Tuning a helical minibinder against a DUF4397 protein

The surface this binder covered on its target, a DUF4397 domain-containing protein from Armatimonadota, was made mostly of loops, with a short helical stretch and a little strand. It mixed hydrophobic side chains with charged ones and several glycines. The 70-residue minibinder lay against it with its second and third helices.

The target sequence: MKMNFWWKAGLCVFLAASLTACGGGGGGGRTASKPRIRFVNASPDSTALTYSIDGSVEASAIPYLGLSDKFKDKDPDSYDLSVREDAGSEDLDAVVGSFSNEKEYLITTVGLEAYGAEPVKRARIVSPEIDLTVPNGTKSRIYVLHGFLRATGFDTPNIDLRNPGDNPQYKVENIDFGSIGTLTIDASTQTFVARRTGTESVYATQTFTFDAGGIYLAIVGGIEGGSAPLDPKITFIKIN

The starting binder: SMIEEFREILAEADLPKLELVRLYFRLAERAEKELEEELEEDEDEEDREERRERFEEGMIELFREVMAMN

The two are predicted to dock like this:
């Protein structure tokens, strides 16, 4: 018996109690908006990916640094999430994901296919929570995913995303591998660098124009020492 | 050396680029394990760190070569 399945099934029962907290709005009140999900491939040595939920294919043909078509509604629940290469017969990873009302999720594969058993750097699913509420009409919001890997090494350093130079106007710092950071900027054209936290070592530089009211995913990806398409780079994708 | 042996394996593998990159990382995982086992016998912490750095630099350079192979 898998411990995670049993405990998460129990949590879903108590999360139905969170619907009880919303029940005061019956009869004319607003219903909570469903969670929304979208799939991302940030695994540099994987081919196009197929994602399944509870054994059924939800999205396929997702290339490295690509996303599924758009956010889709899902009922709030716990689900068996799995990912494989389109041409593969076995999952790269399988986990339980729980999705709550009023939230959005980027179901993302990070890491390396080649590191089959290694627990941190292997290809694995992470599901960071985001917020698709449109920012103030003069602002843009950026979710920064750390998908960057060293060619070899004993750890995966944290990264910062910031303007270059000593006095950055905008920064988000100390982002763990497989995690996101959040940055809000005035809508503008910006140049950002990705740096190893605590150093001046720049992995990548990118200039991009951010639209007012836009919400973006920034994938900091690639492999240190790599060249295209595996070069260290920052990829900005409008997700709303 | 281990890195020279890997260079020969990778240069002769005749694999598509993606499969060559995967082979590199499988070799790198093995090499990291073997290095750490050797370093357990080295009581000089400063020497251990210097050897790790040289290994990492050599492996990063090997990865650049892999990316340049046809």
């Amino acid at each position: 018996m898998k411990m995670n399945f049993w405990w998460k099934a129990g949590l879903c029962v108590f999360l139905a109690a969170s619907l009880t907290a919303c029940g005061g709005g019956g009869g004319g009140g607003r219903t909570a908006s469903k969670p929304r999900i979208r799939f991302v491939n940030a695994s540099p040595d994987s081919t196009a990916l197929t994602y399944s939920i509870d054994g059924s294919v939800e999205a396929s043909a997702i290339p490295y640094l690509g996303l599924s078509d758009k956010f889709k509604d899902k009922d709030p629940d716990s689900y068996d999430l799995s990912v494989r290469e389109d041409a593969g017969s076995e999952d790269l990873d399988a986990v339980v994901g729980s999705f709550s009302n009023e939230k959005e999720y980027l179901i993302t594969t990070v890491g390396l296919e080649a590191y089959g058993a290694e627990p941190v750097k292997r290809a694995r699913i992470v599901s960071p929570e985001i917020d698709l509420t449109v920012p103030n009409g003069t602002k843009s919001r950026i979710y920064v995913l750390h998908g960057f890997l060293r060619a070899t090494g004993f750890d995966t350093p944290n990264i910062d995303l910031r303007n270059p130079g000593d006095n950055p106007q905008y920064k988000v710092e100390n982002i763990d591998f497989g995690s996101i950071g959040t940055l809000t900027i005035d809508a503008s054209t910006q140049t950002f660098v990705a740096r190893r936290t605590g150093t001046e070592s720049v992995y990548a530089t990118q200039t991009f124009t951010f639209d007012a009211g836009g919400i973006y995913l920034a994938i900091v990806g690639g492999i240190e020492g790599g060249s295209a398409p595996l070069d260290p780079k920052i990829t900005f994708i409008k997700i709303n | 050396s281990m890195i020279e042996e890997f260079r020969e394996i990778l240069a002769e593998a005749d694999l598509p680029k993606l499969e060559l990159v995967r082979l590199y990382f499988r070799l790198a995982e093995r090499a990291e394990k073997e290095l750490e086992e050797e370093l357990e016998e080295d009581e000089d912490e400063e020497d251990r760190e210097e050897r790790r750095e040289r290994f990492e630099e050599g492996m990063i350079e090997l990865f650049r070569e892999v990316m340049a192979m046809n």

All structures and binding outcomes here were predicted by a model, and none was measured in an assay. Each variant was made from the best design so far, called the template, and compared with it.

The first variant combined R26→E with E56→L, and the modelled interaction got weaker. R26, on helix 2, had formed a salt bridge with the target's E113, and E56, on helix 3, another with the target's R150. The new glutamate hardly reached the target, while the leucine lay against its R150 and T152 with no charge to offer. Losing the two charge pairs was the likely cost.

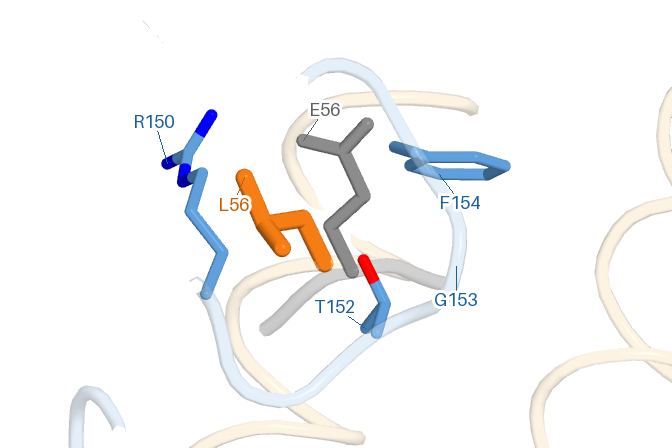
E56→L beside target R150, T152 and F154, with the old side chain in gray, the new one in orange and target residues in blue. Each close-up shows one of several predicted models, with close polar atoms joined by dashes; the text goes by what most predictions agree on, which may be fewer bonds.

I60→L, on helix 3, came out ahead in the prediction. Isoleucine had only grazed the target, whereas leucine, which branches farther from the backbone, settled against the target's E224. The binder's E29 also gained hydrogen bonds to the target backbone at G116 and E118, perhaps through a small change in seating. L60 joined the template.

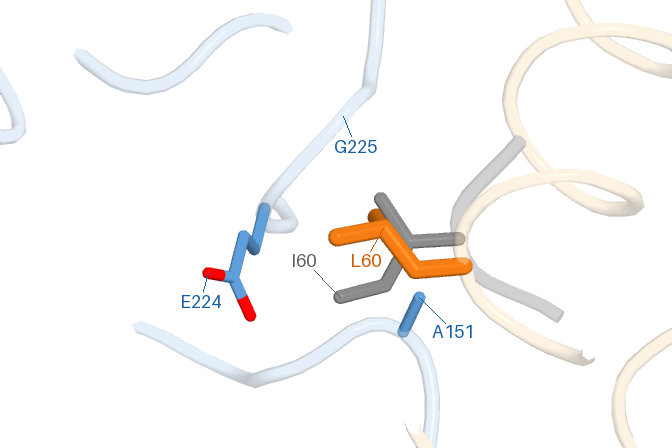
I60→L near target A151, E224 and G225.

Pairing E56→L with L60→F was predicted to impair binding. The phenylalanine reached the target's E224 and G225, but position 56 again gave up its salt bridge to target R150. The binder's E32 lost a hydrogen bond to target T152, and its M67 came away from target L230.

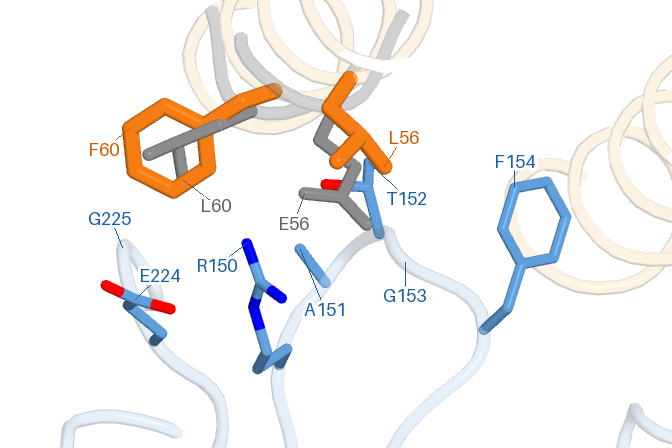
E56→L and L60→F with target R150, F154, E224 and G225.

With F63→Y alone, the modelled interaction became much weaker. Both rings reached from helix 3 to the same target residues, A151, I223, G225 and G226, although the binder's L60 and R64 lost their contacts nearby. Tyrosine adds only a hydroxyl, so this spot probably lacked either room or a partner for a polar group.

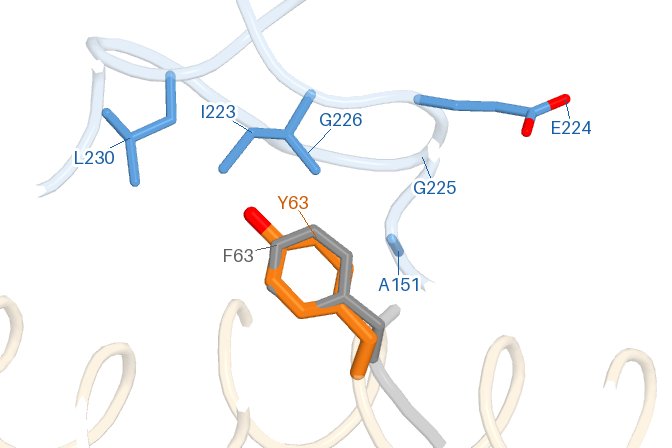
F63→Y among target A151, I223, G225 and G226.

The variant carrying F25→L and E56→K came out behind in the prediction. On helix 2, leucine kept F25's contacts with the target's L112 and Y115 but traded A151 and I223 for D45 and A114. Lysine put a positive charge beside target R150, where there had been a salt bridge. Either change could have been responsible.

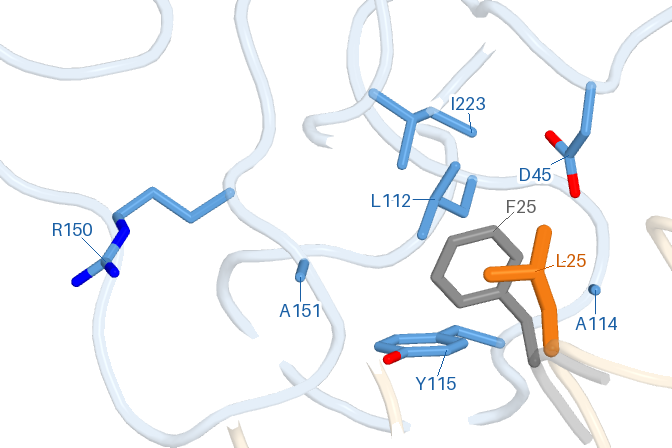
F25→L with target D45, L112, Y115, A151 and I223.

R54→E and R64→K together left predicted binding about the same, and the template was kept. Position 54, on helix 3, had no lasting contact with the target in either form, and lysine at 64 rested on the target's G225 as arginine had.

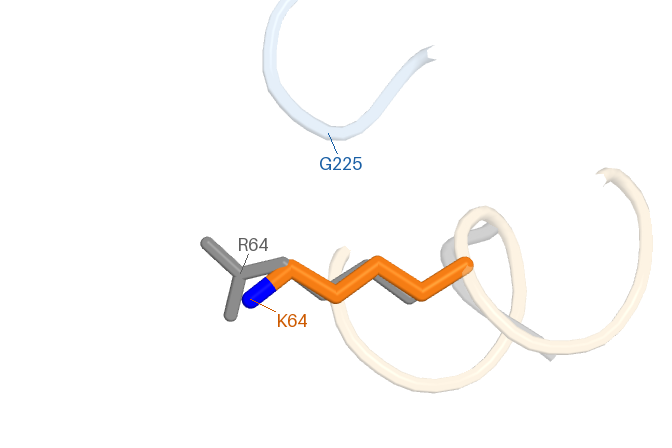
R64→K next to target G225.

F55→M, also on helix 3, was expected to hurt. The phenylalanine had leaned on the target's F154, and the more flexible methionine found no stable contact. Hydrogen bonds from the binder's E29 and E32 disappeared too, suggesting that the ring helped hold the wider interface in place.

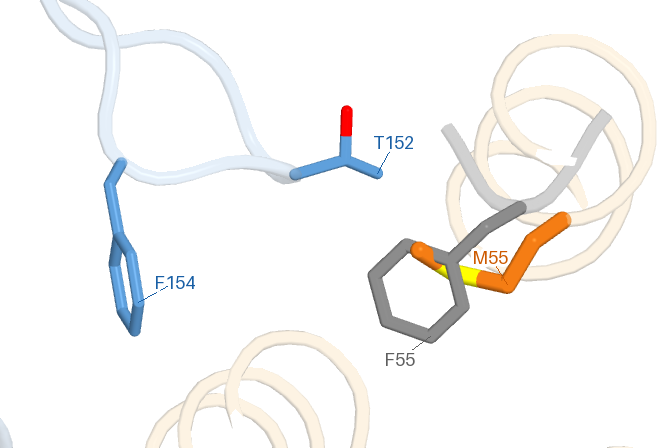
F55→M near target T152 and F154.

When E32→K and M59→F were made together, the modelled interaction got stronger. On helix 3, F59 lay on the target's T152 as methionine had, and the binder's F55 now touched that threonine too. On helix 2, K32 kept contact with target F154 and the G153 backbone, but lost hydrogen bonds to Y115 and T152 and faced K121, a former salt bridge partner, with a like charge. The binder's E29 also lost its hydrogen bonds to the target backbone. Aromatic packing around target T152 may have outweighed all this, though the contacts did not clearly explain the gain. Both mutations entered the template.

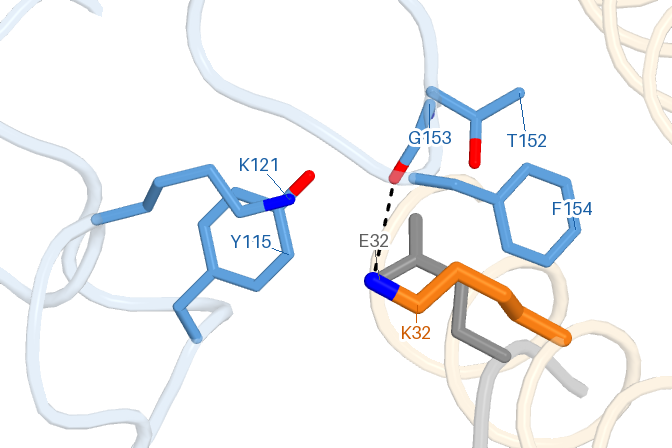
E32→K with target Y115, K121, T152, G153 and F154.

F25→H with E29→K fell far behind in the prediction. Histidine kept most of the phenylalanine's neighbours and made a hydrogen bond to the backbone of target A151. Lysine replaced E29's packing against target Y115 with a bond to its backbone. The new bonds may have been poor compensation for placing a polar ring between the target's L112 and I223.

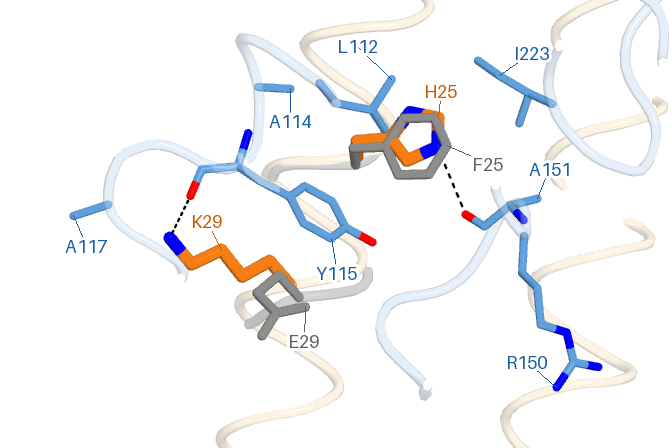
F25→H and E29→K near target L112, Y115, A151 and I223.

The combination of F55→T and F59→H was predicted to impair binding. Threonine lost the hold that F55 had on the target's T152 and F154, while histidine stayed on T152 with a more polar ring. This fitted the idea that these target residues were best covered by large hydrophobic side chains.

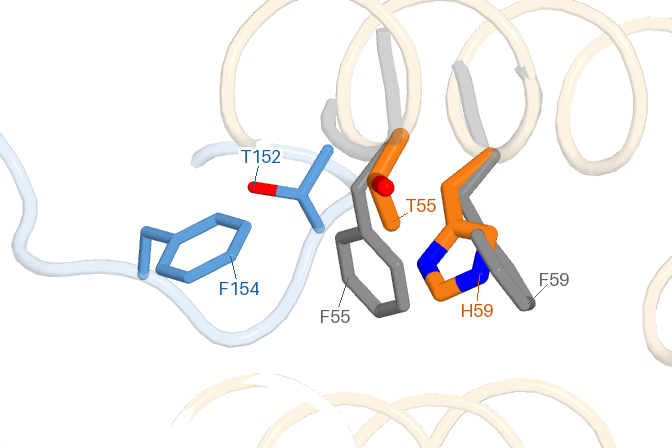
F55→T and F59→H beside target T152 and F154.

F59→P plus F63→Y greatly weakened the modelled interaction. The two phenylalanines had covered the target's T152 and the patch around its I223, but the variant could not be placed reliably, so its contacts were unknown. Proline tends to disrupt a helix, and the tyrosine had already been costly alone.

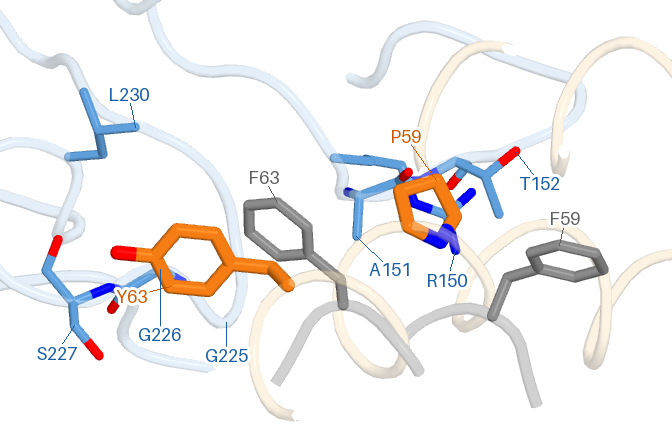
F59→P and F63→Y, overlaid on the template's pose, with target A151, T152, G225 and G226.

L35→M on helix 2 and R52→Y on helix 3 came out behind in the prediction. Both positions touched the target's F154 before and after, so the contacts offered no explanation.

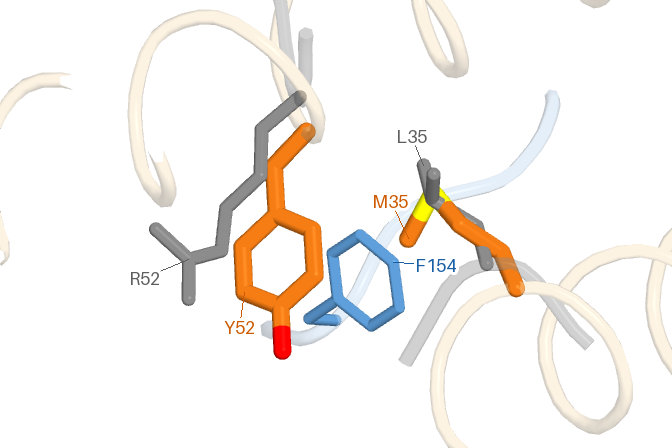
L35→M and R52→Y around target F154.

Together, E29→R and F59→L were expected to hurt badly. Arginine stayed against the target's Y115 and added a hydrogen bond to its backbone, and leucine still touched target T152. However, the binder's L35 and E36 came off target F154, and its F55 came off T152. The smaller residue at 59 may have supported this cluster less well, although the arginine could have contributed.

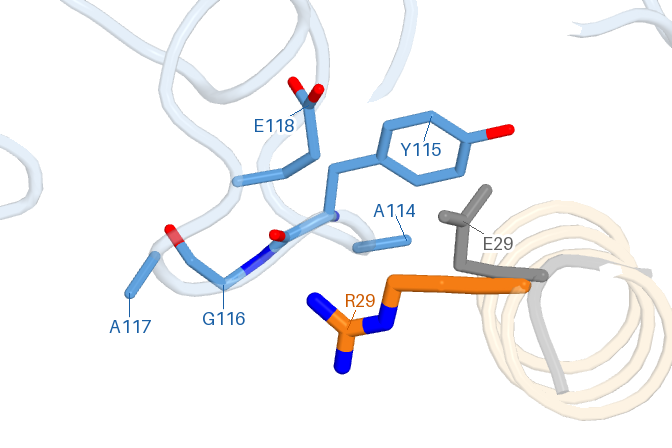
E29→R along the target stretch from A114 to E118.

With Y24→F and R52→Y, the modelled interaction grew weaker. Position 24, on helix 2, still lay on the target's A151, but without its hydroxyl it lost the hydrogen bond to that residue's backbone. Y52 remained on target F154. The missing bond was a plausible cause, but R52→Y had also been part of an earlier setback.

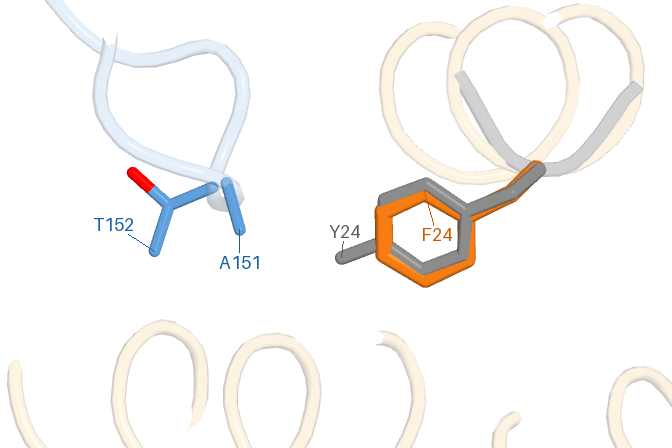
Y24→F beside target A151 and T152.

M67→Y, near the end of helix 3, was predicted to impair binding. Tyrosine met the same target residues as methionine, G226, S227 and L230, so the contacts did not show why. A flexible chain may simply have followed this loop better than a rigid ring.

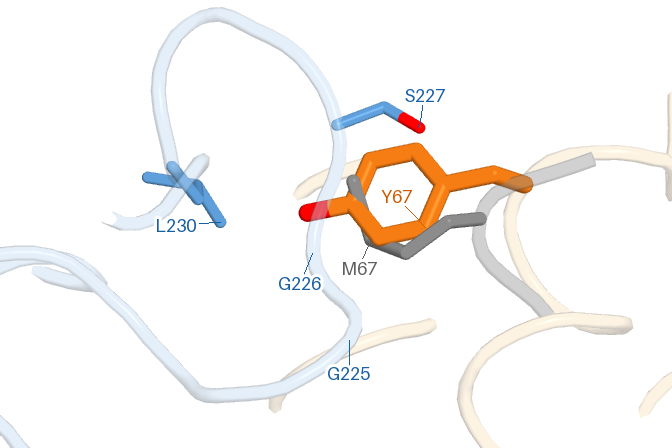
M67→Y with target G226, S227 and L230.

E36→M made no appreciable difference to predicted binding and was not kept. Both side chains reached from helix 2 to the target's F154, suggesting that this contact did not depend on charge.

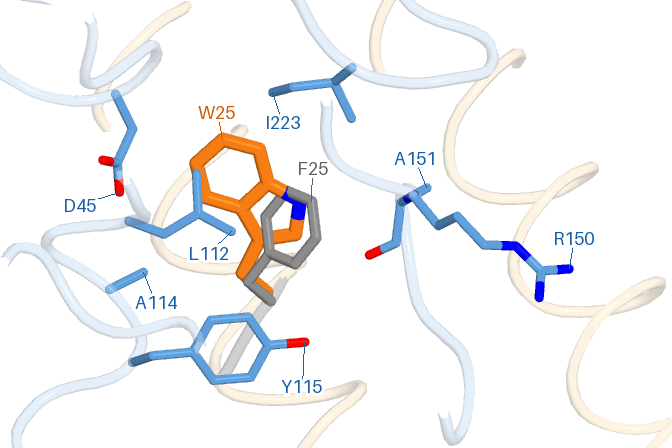
E36→M next to target F154.

The variant with F25→W and E56→S landed far behind in the prediction. Tryptophan kept the target's L112, A151 and I223 but exchanged Y115 for A114, possibly because the larger ring had to sit differently. Serine only brushed the target, giving up the salt bridge to its R150 and a hydrogen bond to its F154 backbone.

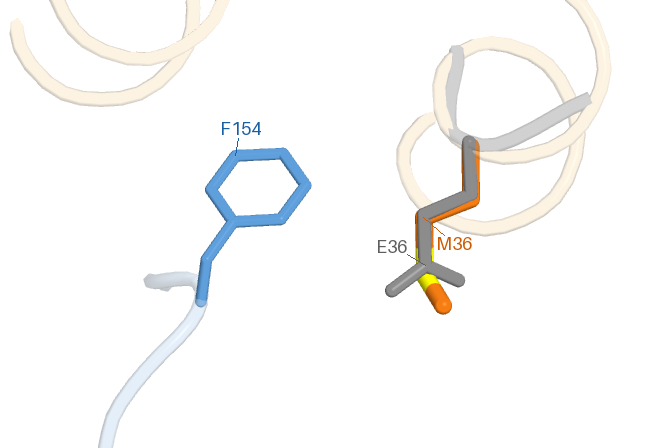
F25→W among target L112, A114, Y115, A151 and I223.

Combining F25→L with A28→Q weakened the modelled interaction. On helix 2, alanine had scarcely reached the target's T152, whereas glutamine made hydrogen bonds to its Y115 and the A151 backbone. But leucine again let go of target A151 and I223, and the binder's Y24 lost both its bond to A151 and its packing there. The glutamine may have displaced an existing contact in making its own.

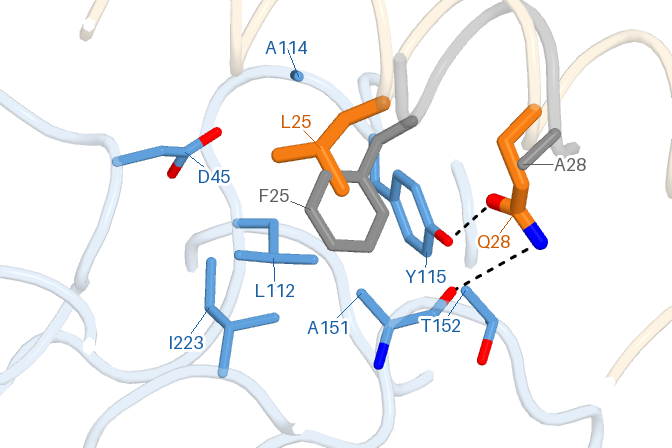
F25→L and A28→Q near target L112, Y115, A151, T152 and I223.

The best design overall carried I60→L, E32→K and M59→F. It came out far ahead of the starting binder in the prediction, with a confidently modelled interface.

Its sequence: SMIEEFREILAEADLPKLELVRLYFRLAERAKKELEEELEEDEDEEDREERRERFEEGFLELFREVMAMN

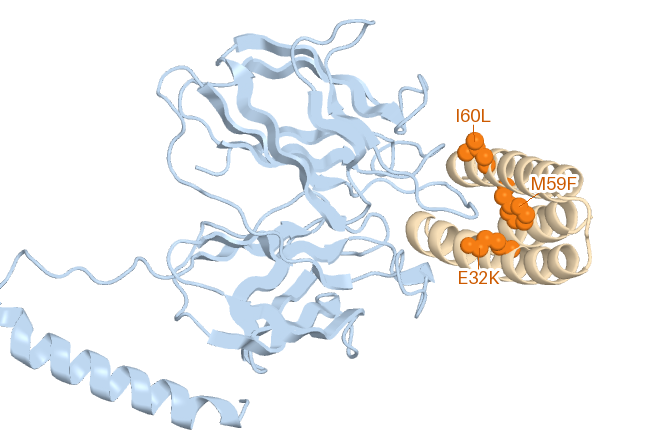
The whole final complex, with the target in pale blue, the binder in pale orange and the side chains that differ from the start as orange spheres.

The predictions favored a binder with a hydrophobic, largely aromatic centre: F25 between the target's L112, Y115, A151 and I223, F63 against its I223 and nearby glycines, and F55 and F59 over its T152, with F55 also on F154. Leucine at 60 and methionine at 67 suited the target loop from E224 to L230. Single mutations supported the choices at 55, 60, 63 and 67, while the case for 25 and 59 rested on paired changes.

Around that centre, the favored designs kept R26 opposite target E113, E56 opposite target R150, and the Y24 hydroxyl on the target's A151 backbone, though none was tested alone. The binder's R22 bridged target E85 and E113 but was never varied, and K32 was favored only in company with F59. Binder positions 36, 54 and 64 tolerated the changes tried. The predictions argued against making the central rings more polar, resizing F25, putting proline in helix 3 or removing the acid at 56, and new hydrogen bonds did not rescue variants that disturbed the central packing.